Nanobody design against a Bacteroidota thioredoxin

The site on this thioredoxin poses a problem of mixed chemistry. An exposed tryptophan and several small hydrophobic side chains lie among charged residues and open backbone, mostly in loops. A binder has to cover the nonpolar surface while still providing partners for the polar groups it buries.

Target sequence: MIAKFKNIINCKRPVLVDFYADWCGPCKQMPPILKQVKSELTENIKIIKVDVDRNPNIASKYKIRSIPTLMLFKDGELKWSGMGVRPASEVKSIVEQYL

Starting nanobody, 125 residues: QVQLVESGGGSVQAGGSLRLSCAASGQISDLRVVGWFRQAPGKEREGVAALRVSTLFMYYADSVKGRFTVSLDNAKNTVYLQMNSLKPEDTALYYCAAIPKKRRKIPSLDDADYWGQGTQVTVSA

The two are predicted to dock like this:
Amino acid sequence: MIAKFKNIINCKRPVLVDFYADWCGPCKQMPPILKQVKSELTENIKIIKVDVDRNPNIASKYKIRSIPTLMLFKDGELKWSGMGVRPASEVKSIVEQYL
Amino acid sequence: QVQLVESGGGSVQAGGSLRLSCAASGQISDLRVVGWFRQAPGKEREGVAALRVSTLFMYYADSVKGRFTVSLDNAKNTVYLQMNSLKPEDTALYYCAAIPKKRRKIPSLDDADYWGQGTQVTVSA
């Protein structure tokens, strides 16, 4: 599981990770925001979701305490993180810094 | 069967602080998720903050992020909501909700099994 995650984020393309849980009300606002970001950036971004209840080792490794949390990786390295729901324009602007 | 009883509400001026308590009749370790909702007159119920008991993962509504903190005291069998920098918009009936450990799949907290009766918070300008 954590080895699979490390392979996914080890990518020349930026990888945006949405850390969430099913019981988290605000987390439900993220999917439409990320869909908009993906539609605008298309093949220039990879977006994945990580359920913190199902992946506690990944959450622990990156010290996730609050959800939702977005993290941006490139070449296996964490480049940016932000807690809470954020507008699609903000997320897109952040990702464009690492294209 | 778990009963949830809120306390700590009251009146405060804008910029002030309050701490709400949610006391559980059973062991809080028997719950998976405990959280806080609020409802102002004429408005829809709003999730405010919640935590997963076993891991302490938490969420906050955007409107309270950075001002409110949810926490757990196992010894006192109580979940707290620390509310700082209060605004008139925070005026509402605040109540807690909980999902029991025996739920196989954890639902949204909006579908919680146990609900308290609430404690009023009033923030004056």

All structures and effects here come from structure prediction, with no binding measurements behind them. Residues are numbered sequentially along each chain rather than by an antibody scheme.

In the starting model, all three CDRs gather around target Trp23, which is contacted by binder Val33, Ala50, Arg52, Phe57, Tyr59 and Ile106. Binder Arg52 also forms a salt bridge with target Asp53, and binder Met58 pairs its backbone with those of target Arg65 and Ile67. Every swap is in the binder, and each mutant is compared with the reference, the best design up to that point.

1. L51F is predicted to be neutral. The CDR2 leucine only grazes target Trp23, and phenylalanine does the same, so the larger ring adds little to the interface. Binder Arg52 gains some packing against target Asp53, without evident benefit. The starting design remains the reference.

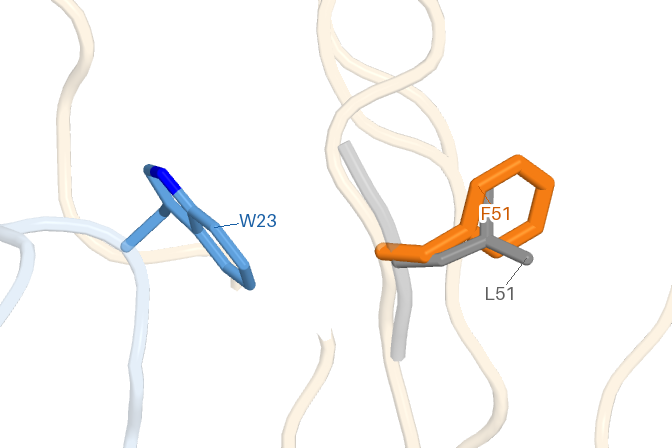
L51F beside target Trp23, with the old side chain in gray, the new one in orange and target residues in blue. The close-ups each come from a single predicted structure, whose polar contacts are dashed; the text goes by what most predictions agree on, which may be fewer bonds.

2. V33I/Y59K is predicted to weaken binding. In the reference, CDR1 Val33 touches target Trp23, while CDR2 Tyr59 covers target Trp23, Cys24, Pro26 and Ile67. The mutant has no reliable pose, so its contacts are unknown. Lysine plausibly suits that nonpolar patch poorly, but the isoleucine may also contribute.

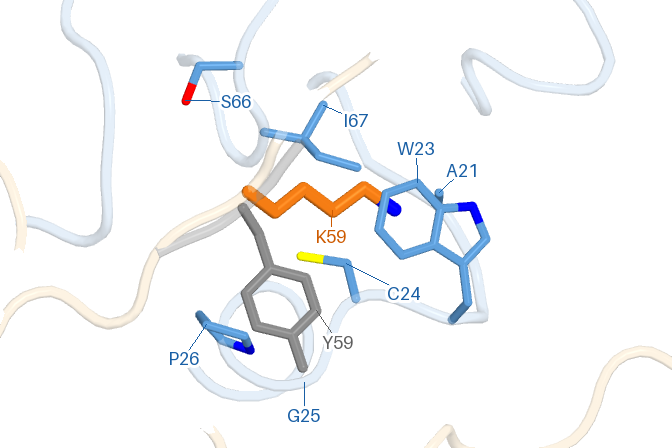
Y59K laid onto the earlier design's pose, near target Trp23, Cys24, Pro26 and Ile67.

3. L51V/R52Y/F57K/S108T is predicted to be deleterious, and the model cannot place it with confidence. The swaps remove the arginine that pairs with target Asp53, put a charge where Phe57 meets target Trp23, Val52 and Ile64, and alter the CDR3 serine that hydrogen-bonds to target Lys28. Their separate costs cannot be resolved.

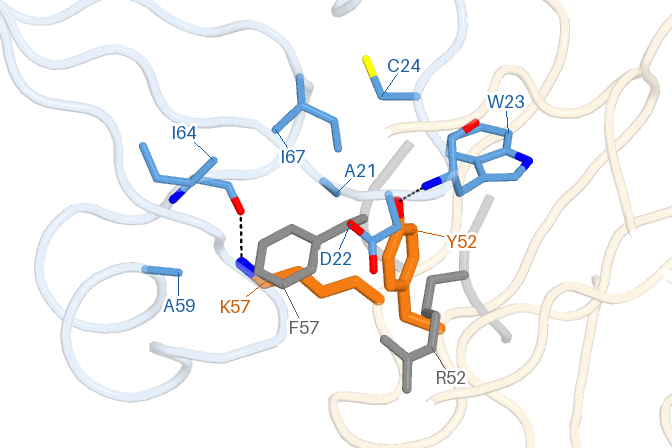
F57K and R52Y with target Trp23, Ala59, Ile64 and Ile67.

4. For L51M/L56N/Y59R/S108Y, the prediction is weaker binding, again without a dependable pose. Binder Leu51 and Leu56 have only marginal contacts to lose. Suspicion therefore falls on the charge replacing Tyr59 and the bulky ring replacing Ser108, though neither is isolated.

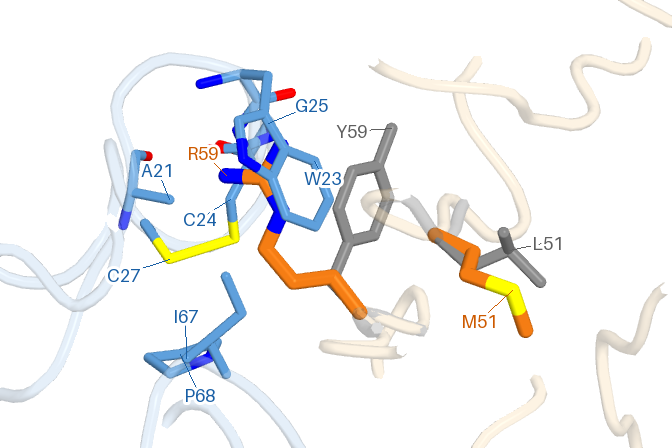
Y59R and L51M laid onto the earlier design's pose, near target Trp23, Cys24 and Ile67.

5. R52N/F57Y/Y59R/S108Y is also predicted to be deleterious, with an uncertain binding mode. Asparagine cannot keep the salt bridge to target Asp53, and both CDR2 aromatics that lie on target Trp23 are changed. Too much differs to blame one swap, and the starting design is still the reference.

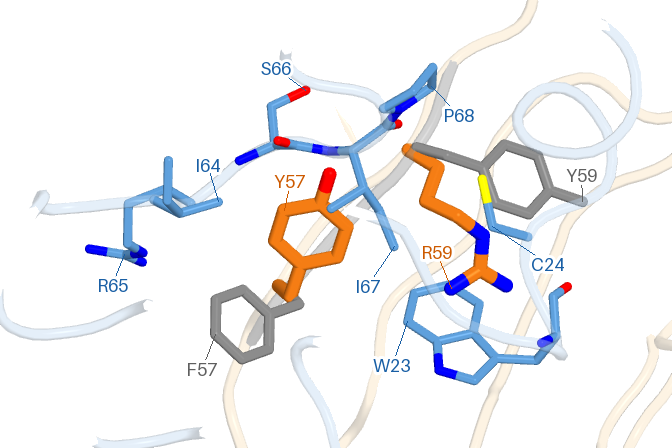
Y59R and F57Y laid onto the earlier design's pose, near target Trp23, Ile64, Arg65 and Ile67.

6. F57I is predicted to strengthen binding greatly. Phenylalanine spreads over target Trp23, Val52, Ala59, Ile64 and Arg65, whereas isoleucine keeps Val52 and picks up Ile67. A compact, branched side chain probably fits between these two aliphatic residues better than a flat ring, even though it touches less of the target. This mutant becomes the reference.

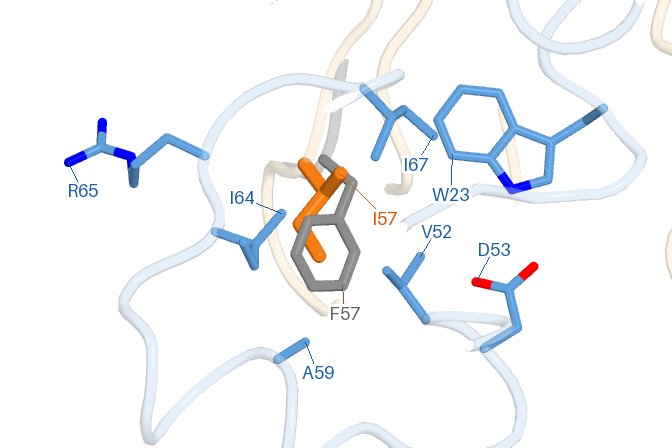
F57I among target Trp23, Val52, Ala59, Ile64, Arg65 and Ile67.

7. M58Y/P107G is predicted to be beneficial. In CDR2, Tyr58 keeps the backbone pairing with target Arg65 and Ile67 and adds packing against Arg65 and Ser66. In CDR3, Pro107 barely reaches target Asp22 and Trp23, while glycine, which is flexible and has a free amide NH, forms a backbone hydrogen bond with Trp23. Either could explain the gain, and both are carried forward.

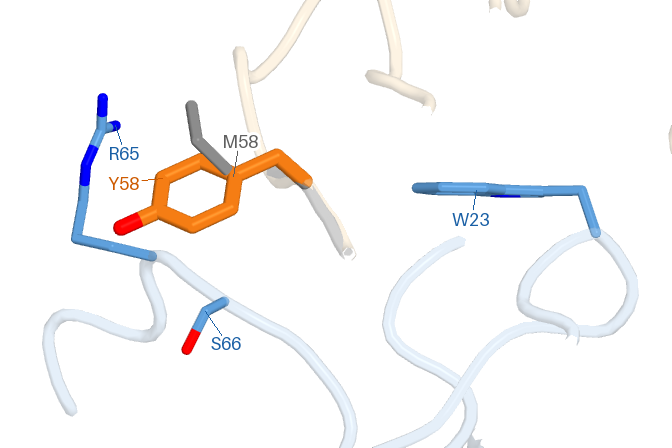
M58Y with target Trp23, Arg65 and Ser66.

8. With R32Y/L56G/Y58H/L109F, predicted binding strengthens again. CDR1 Arg32 has no stable contact, but tyrosine packs against target Asp53 and hydrogen-bonds to it. Binder His58 retains the contacts of Tyr58 and adds a hydrogen bond to the backbone of target Arg65. CDR3 Leu109 only brushes target Trp23 in the reference, whereas phenylalanine packs against it and makes a backbone hydrogen bond. Binder position 56 stays peripheral, and binder Ile106 loses contact with target Asp53. The credit cannot be divided, and all four swaps enter the reference.

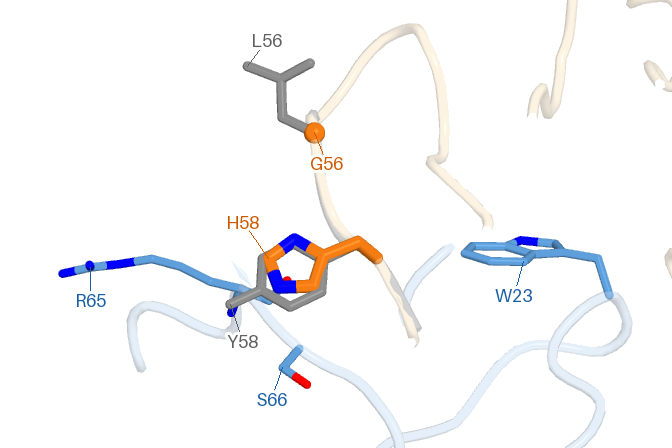
Y58H and L56G with target Trp23, Arg65 and Ser66.

9. H58T/D111E is predicted to be neutral, leaving the reference unchanged. Threonine preserves the hydrogen bonds to target Arg65 and Ile67 but gives up histidine's packing on Arg65 and Ser66, while binder Ile57 gains contact with Ser66. Neither acid at CDR3 position 111 engages the target steadily. A ring at position 58 appears dispensable.

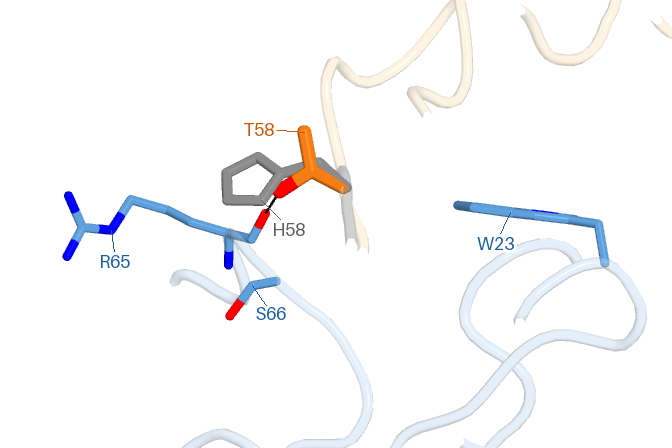
H58T with target Trp23, Arg65 and Ser66.

10. I57M/Y59H is predicted to be strongly deleterious. Methionine retains isoleucine's contacts with target Val52, Arg65 and Ile67 and extends to Trp23, Ile64 and Ser66. The smaller, more polar histidine stays on target Trp23, Cys24 and Pro26 but misses Ile67. Either swap could be responsible, and the wider reach of methionine does not rescue the pair.

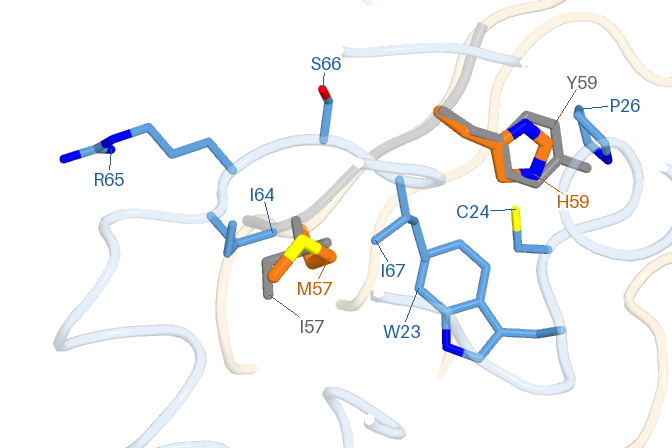
I57M and Y59H with target Trp23, Cys24, Pro26, Ile64, Arg65 and Ile67.

11. H58A has a neutral predicted effect and is not adopted. Alanine loses histidine's packing and its extra hydrogen bond to target Arg65, yet the backbone pairing with target Arg65 and Ile67 survives. Position 58 seems to work mainly through its main chain. Binder Phe109 also stops packing on target Trp23, at no apparent cost.

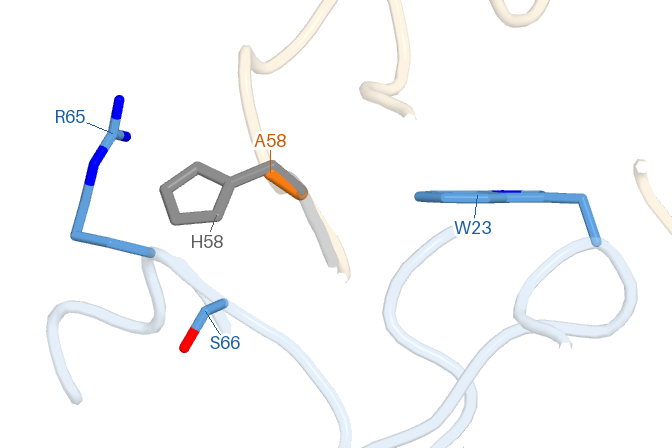
H58A with target Trp23, Arg65 and Ser66.

12. V33R/L51M/I106V/F109Y is predicted to weaken binding sharply. Binder positions 33 and 106 still touch target Trp23, and position 51 remains marginal. Tyr109 spreads onto target Cys24, Gly25 and Lys28 but lacks the backbone hydrogen bond to Trp23. That loss may matter, as may a long, charged arginine in valine's place beside the indole.

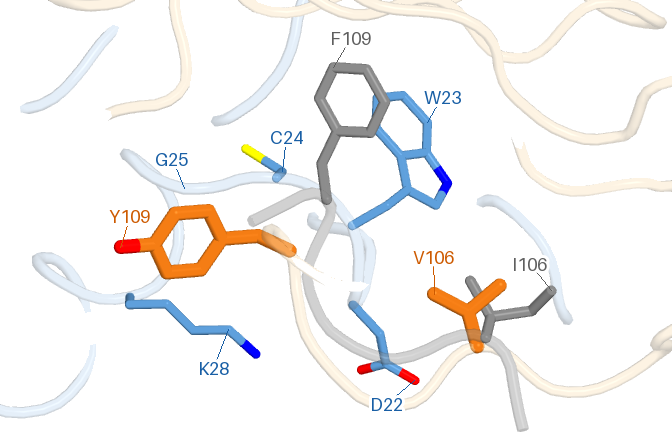
F109Y and I106V with target Asp22, Trp23, Cys24, Gly25 and Lys28.

13. Y59L is predicted to be deleterious. Leucine keeps tyrosine's contacts with target Trp23, Cys24 and Pro26 but loses Ile67. Elsewhere, binder Ile57 gains target Ser66 and binder Phe109 stops packing on Trp23. Hydrophobicity alone seems insufficient here, probably because leucine cannot span the whole patch.

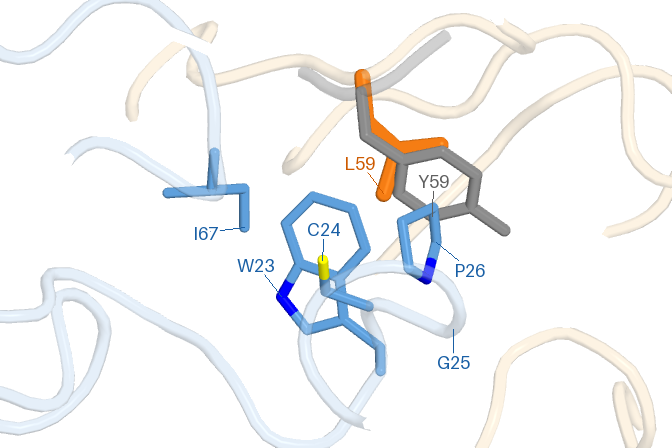
Y59L with target Trp23, Cys24, Pro26 and Ile67.

14. Y59R is predicted to weaken binding greatly. Arginine is long enough to reach target Cys24, Pro26 and Ile67, but it loses tyrosine's contact with Trp23 and brings a charge onto a nonpolar surface. This single swap suggests that Y59R contributes to the losses in mutants 4 and 5.

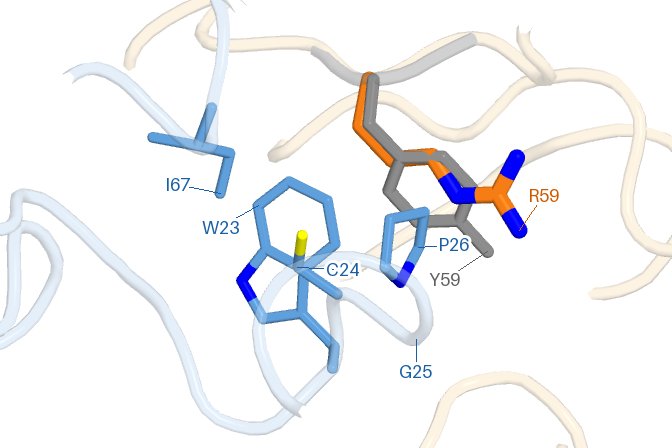
Y59R against target Trp23, Cys24, Pro26 and Ile67.

15. The reversion I57F is predicted to be deleterious. The ring returns to target Trp23, Ala59 and Ile64, keeps Val52 and Arg65, and gives up Ile67. The preference for isoleucine thus holds in a second background, which supports fit over breadth of contact.

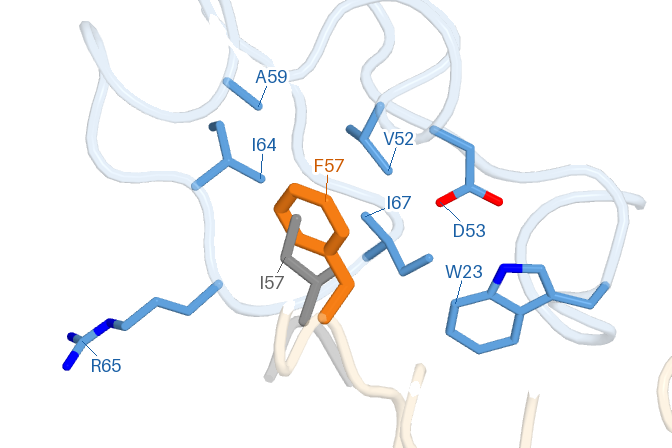
I57F among target Trp23, Val52, Ala59, Ile64, Arg65 and Ile67.

16. A50V/I57Q brings a large predicted weakening of binding. CDR2 position 50 still touches target Trp23, now with more bulk. Glutamine gains Trp23 and a hydrogen bond to the backbone of target Ile64, but loses Ile67. Binder Phe109 loses both its packing and its hydrogen bond with Trp23. Crowding at position 50 and polarity at 57 are both plausible causes.

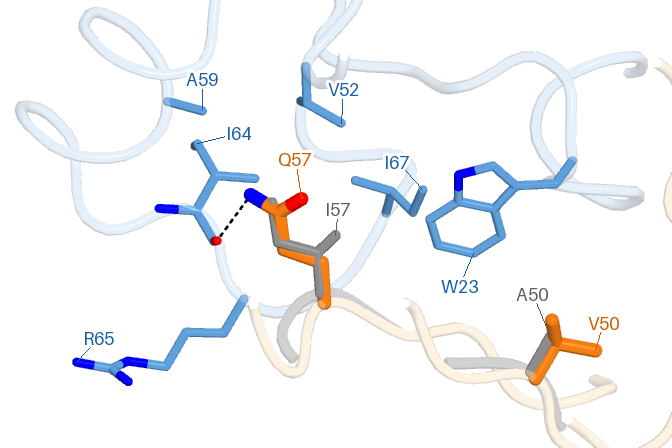
I57Q and A50V with target Trp23, Val52, Ile64, Arg65 and Ile67.

17. A50S is predicted to be strongly deleterious. Serine touches target Trp23 just as alanine does, so the contacts do not explain the result. One possibility is that the added hydroxyl sits against the indole with little room and no hydrogen-bond partner.

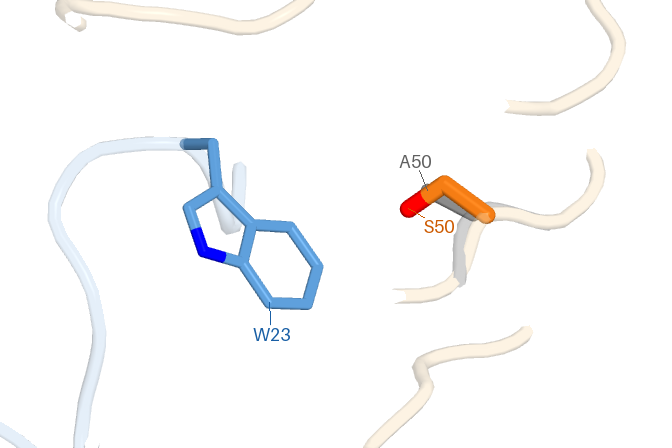
A50S beside target Trp23.

18. Y32L/Y59I is predicted to weaken binding substantially. Leucine loses both the hydrogen bond and the packing that Tyr32 makes with target Asp53. Isoleucine holds target Trp23, Cys24 and Ile67 but misses Pro26, and binder Phe109 no longer packs on Trp23. New contacts from binder Arg52 to target Asp53 and binder Ile57 to target Ser66 do not compensate. Either swap may carry the cost.

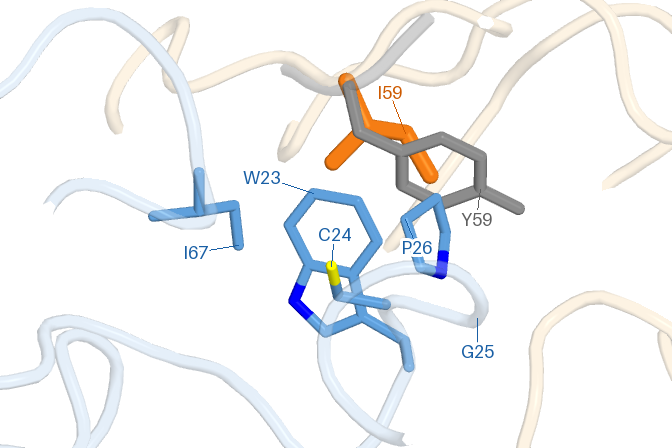
Y59I with target Trp23, Cys24, Pro26 and Ile67.

19. I57Y/H58A/G107P/D110E is predicted to be strongly deleterious. Tyr57 reaches target Ala59 and Ile64 and loses Ile67, much as phenylalanine does. Ala58 keeps the backbone pairing and is tolerated on its own. CDR3 positions 107 and 110 make marginal contact at most, while binder Tyr32 and Phe109 lose their packing on target Asp53 and Trp23, respectively. The ring at 57 is a likely contributor, although proline could also constrain CDR3.

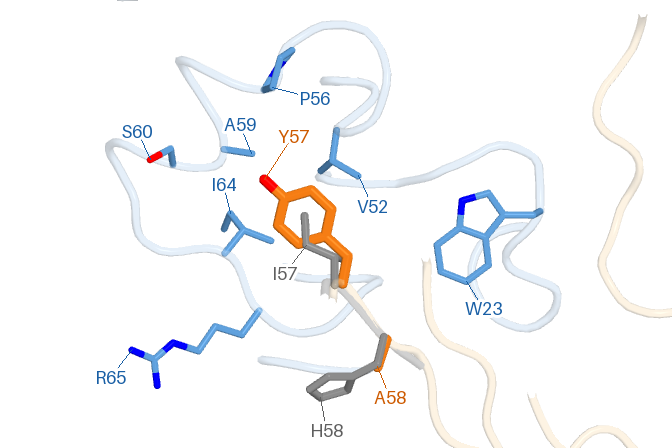
I57Y and H58A with target Val52, Ala59, Ile64 and Arg65.

The best design overall is mutant 8, which carries R32Y/L56G/F57I/M58H/P107G/L109F relative to the start. It is predicted to bind far more strongly than the starting nanobody, and its interface is modelled with confidence.

Final sequence: QVQLVESGGGSVQAGGSLRLSCAASGQISDLYVVGWFRQAPGKEREGVAALRVSTGIHYYADSVKGRFTVSLDNAKNTVYLQMNSLKPEDTALYYCAAIPKKRRKIGSFDDADYWGQGTQVTVSA

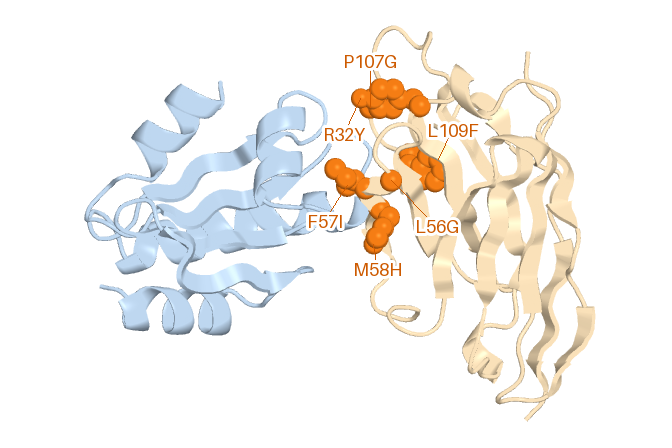
The final complex, with the target in pale blue, the binder in pale orange and the side chains that differ from the start as orange spheres.

The predictions favor a binder that encloses target Trp23 in close-fitting, largely nonpolar side chains and pairs its backbone with target Arg65 and Ile67. Single swaps give the clearest guidance for three binder positions. Position 57 favors a compact, branched isoleucine between target Val52 and Ile67. Position 59 favors tyrosine, the only residue tried that is seen to span target Trp23, Cys24, Pro26 and Ile67 together. Position 50 favors a small, nonpolar alanine against the indole.

Binder Val33, Ile106 and Phe109 complete the enclosure of Trp23, with Phe109 adding a backbone hydrogen bond. Binder Tyr32 and Arg52 offer target Asp53 a hydrogen bond and a salt bridge. These five are worth keeping, although none is tested alone. Binder position 58 accepts varied side chains with its backbone pairing intact, and positions 51 and 111 appear to have some latitude.

The predictions disfavor aromatic rings at binder position 57, charged or smaller residues at 59, and a hydroxyl at 50. They also give no reason to choose a side chain simply because it touches more of this target.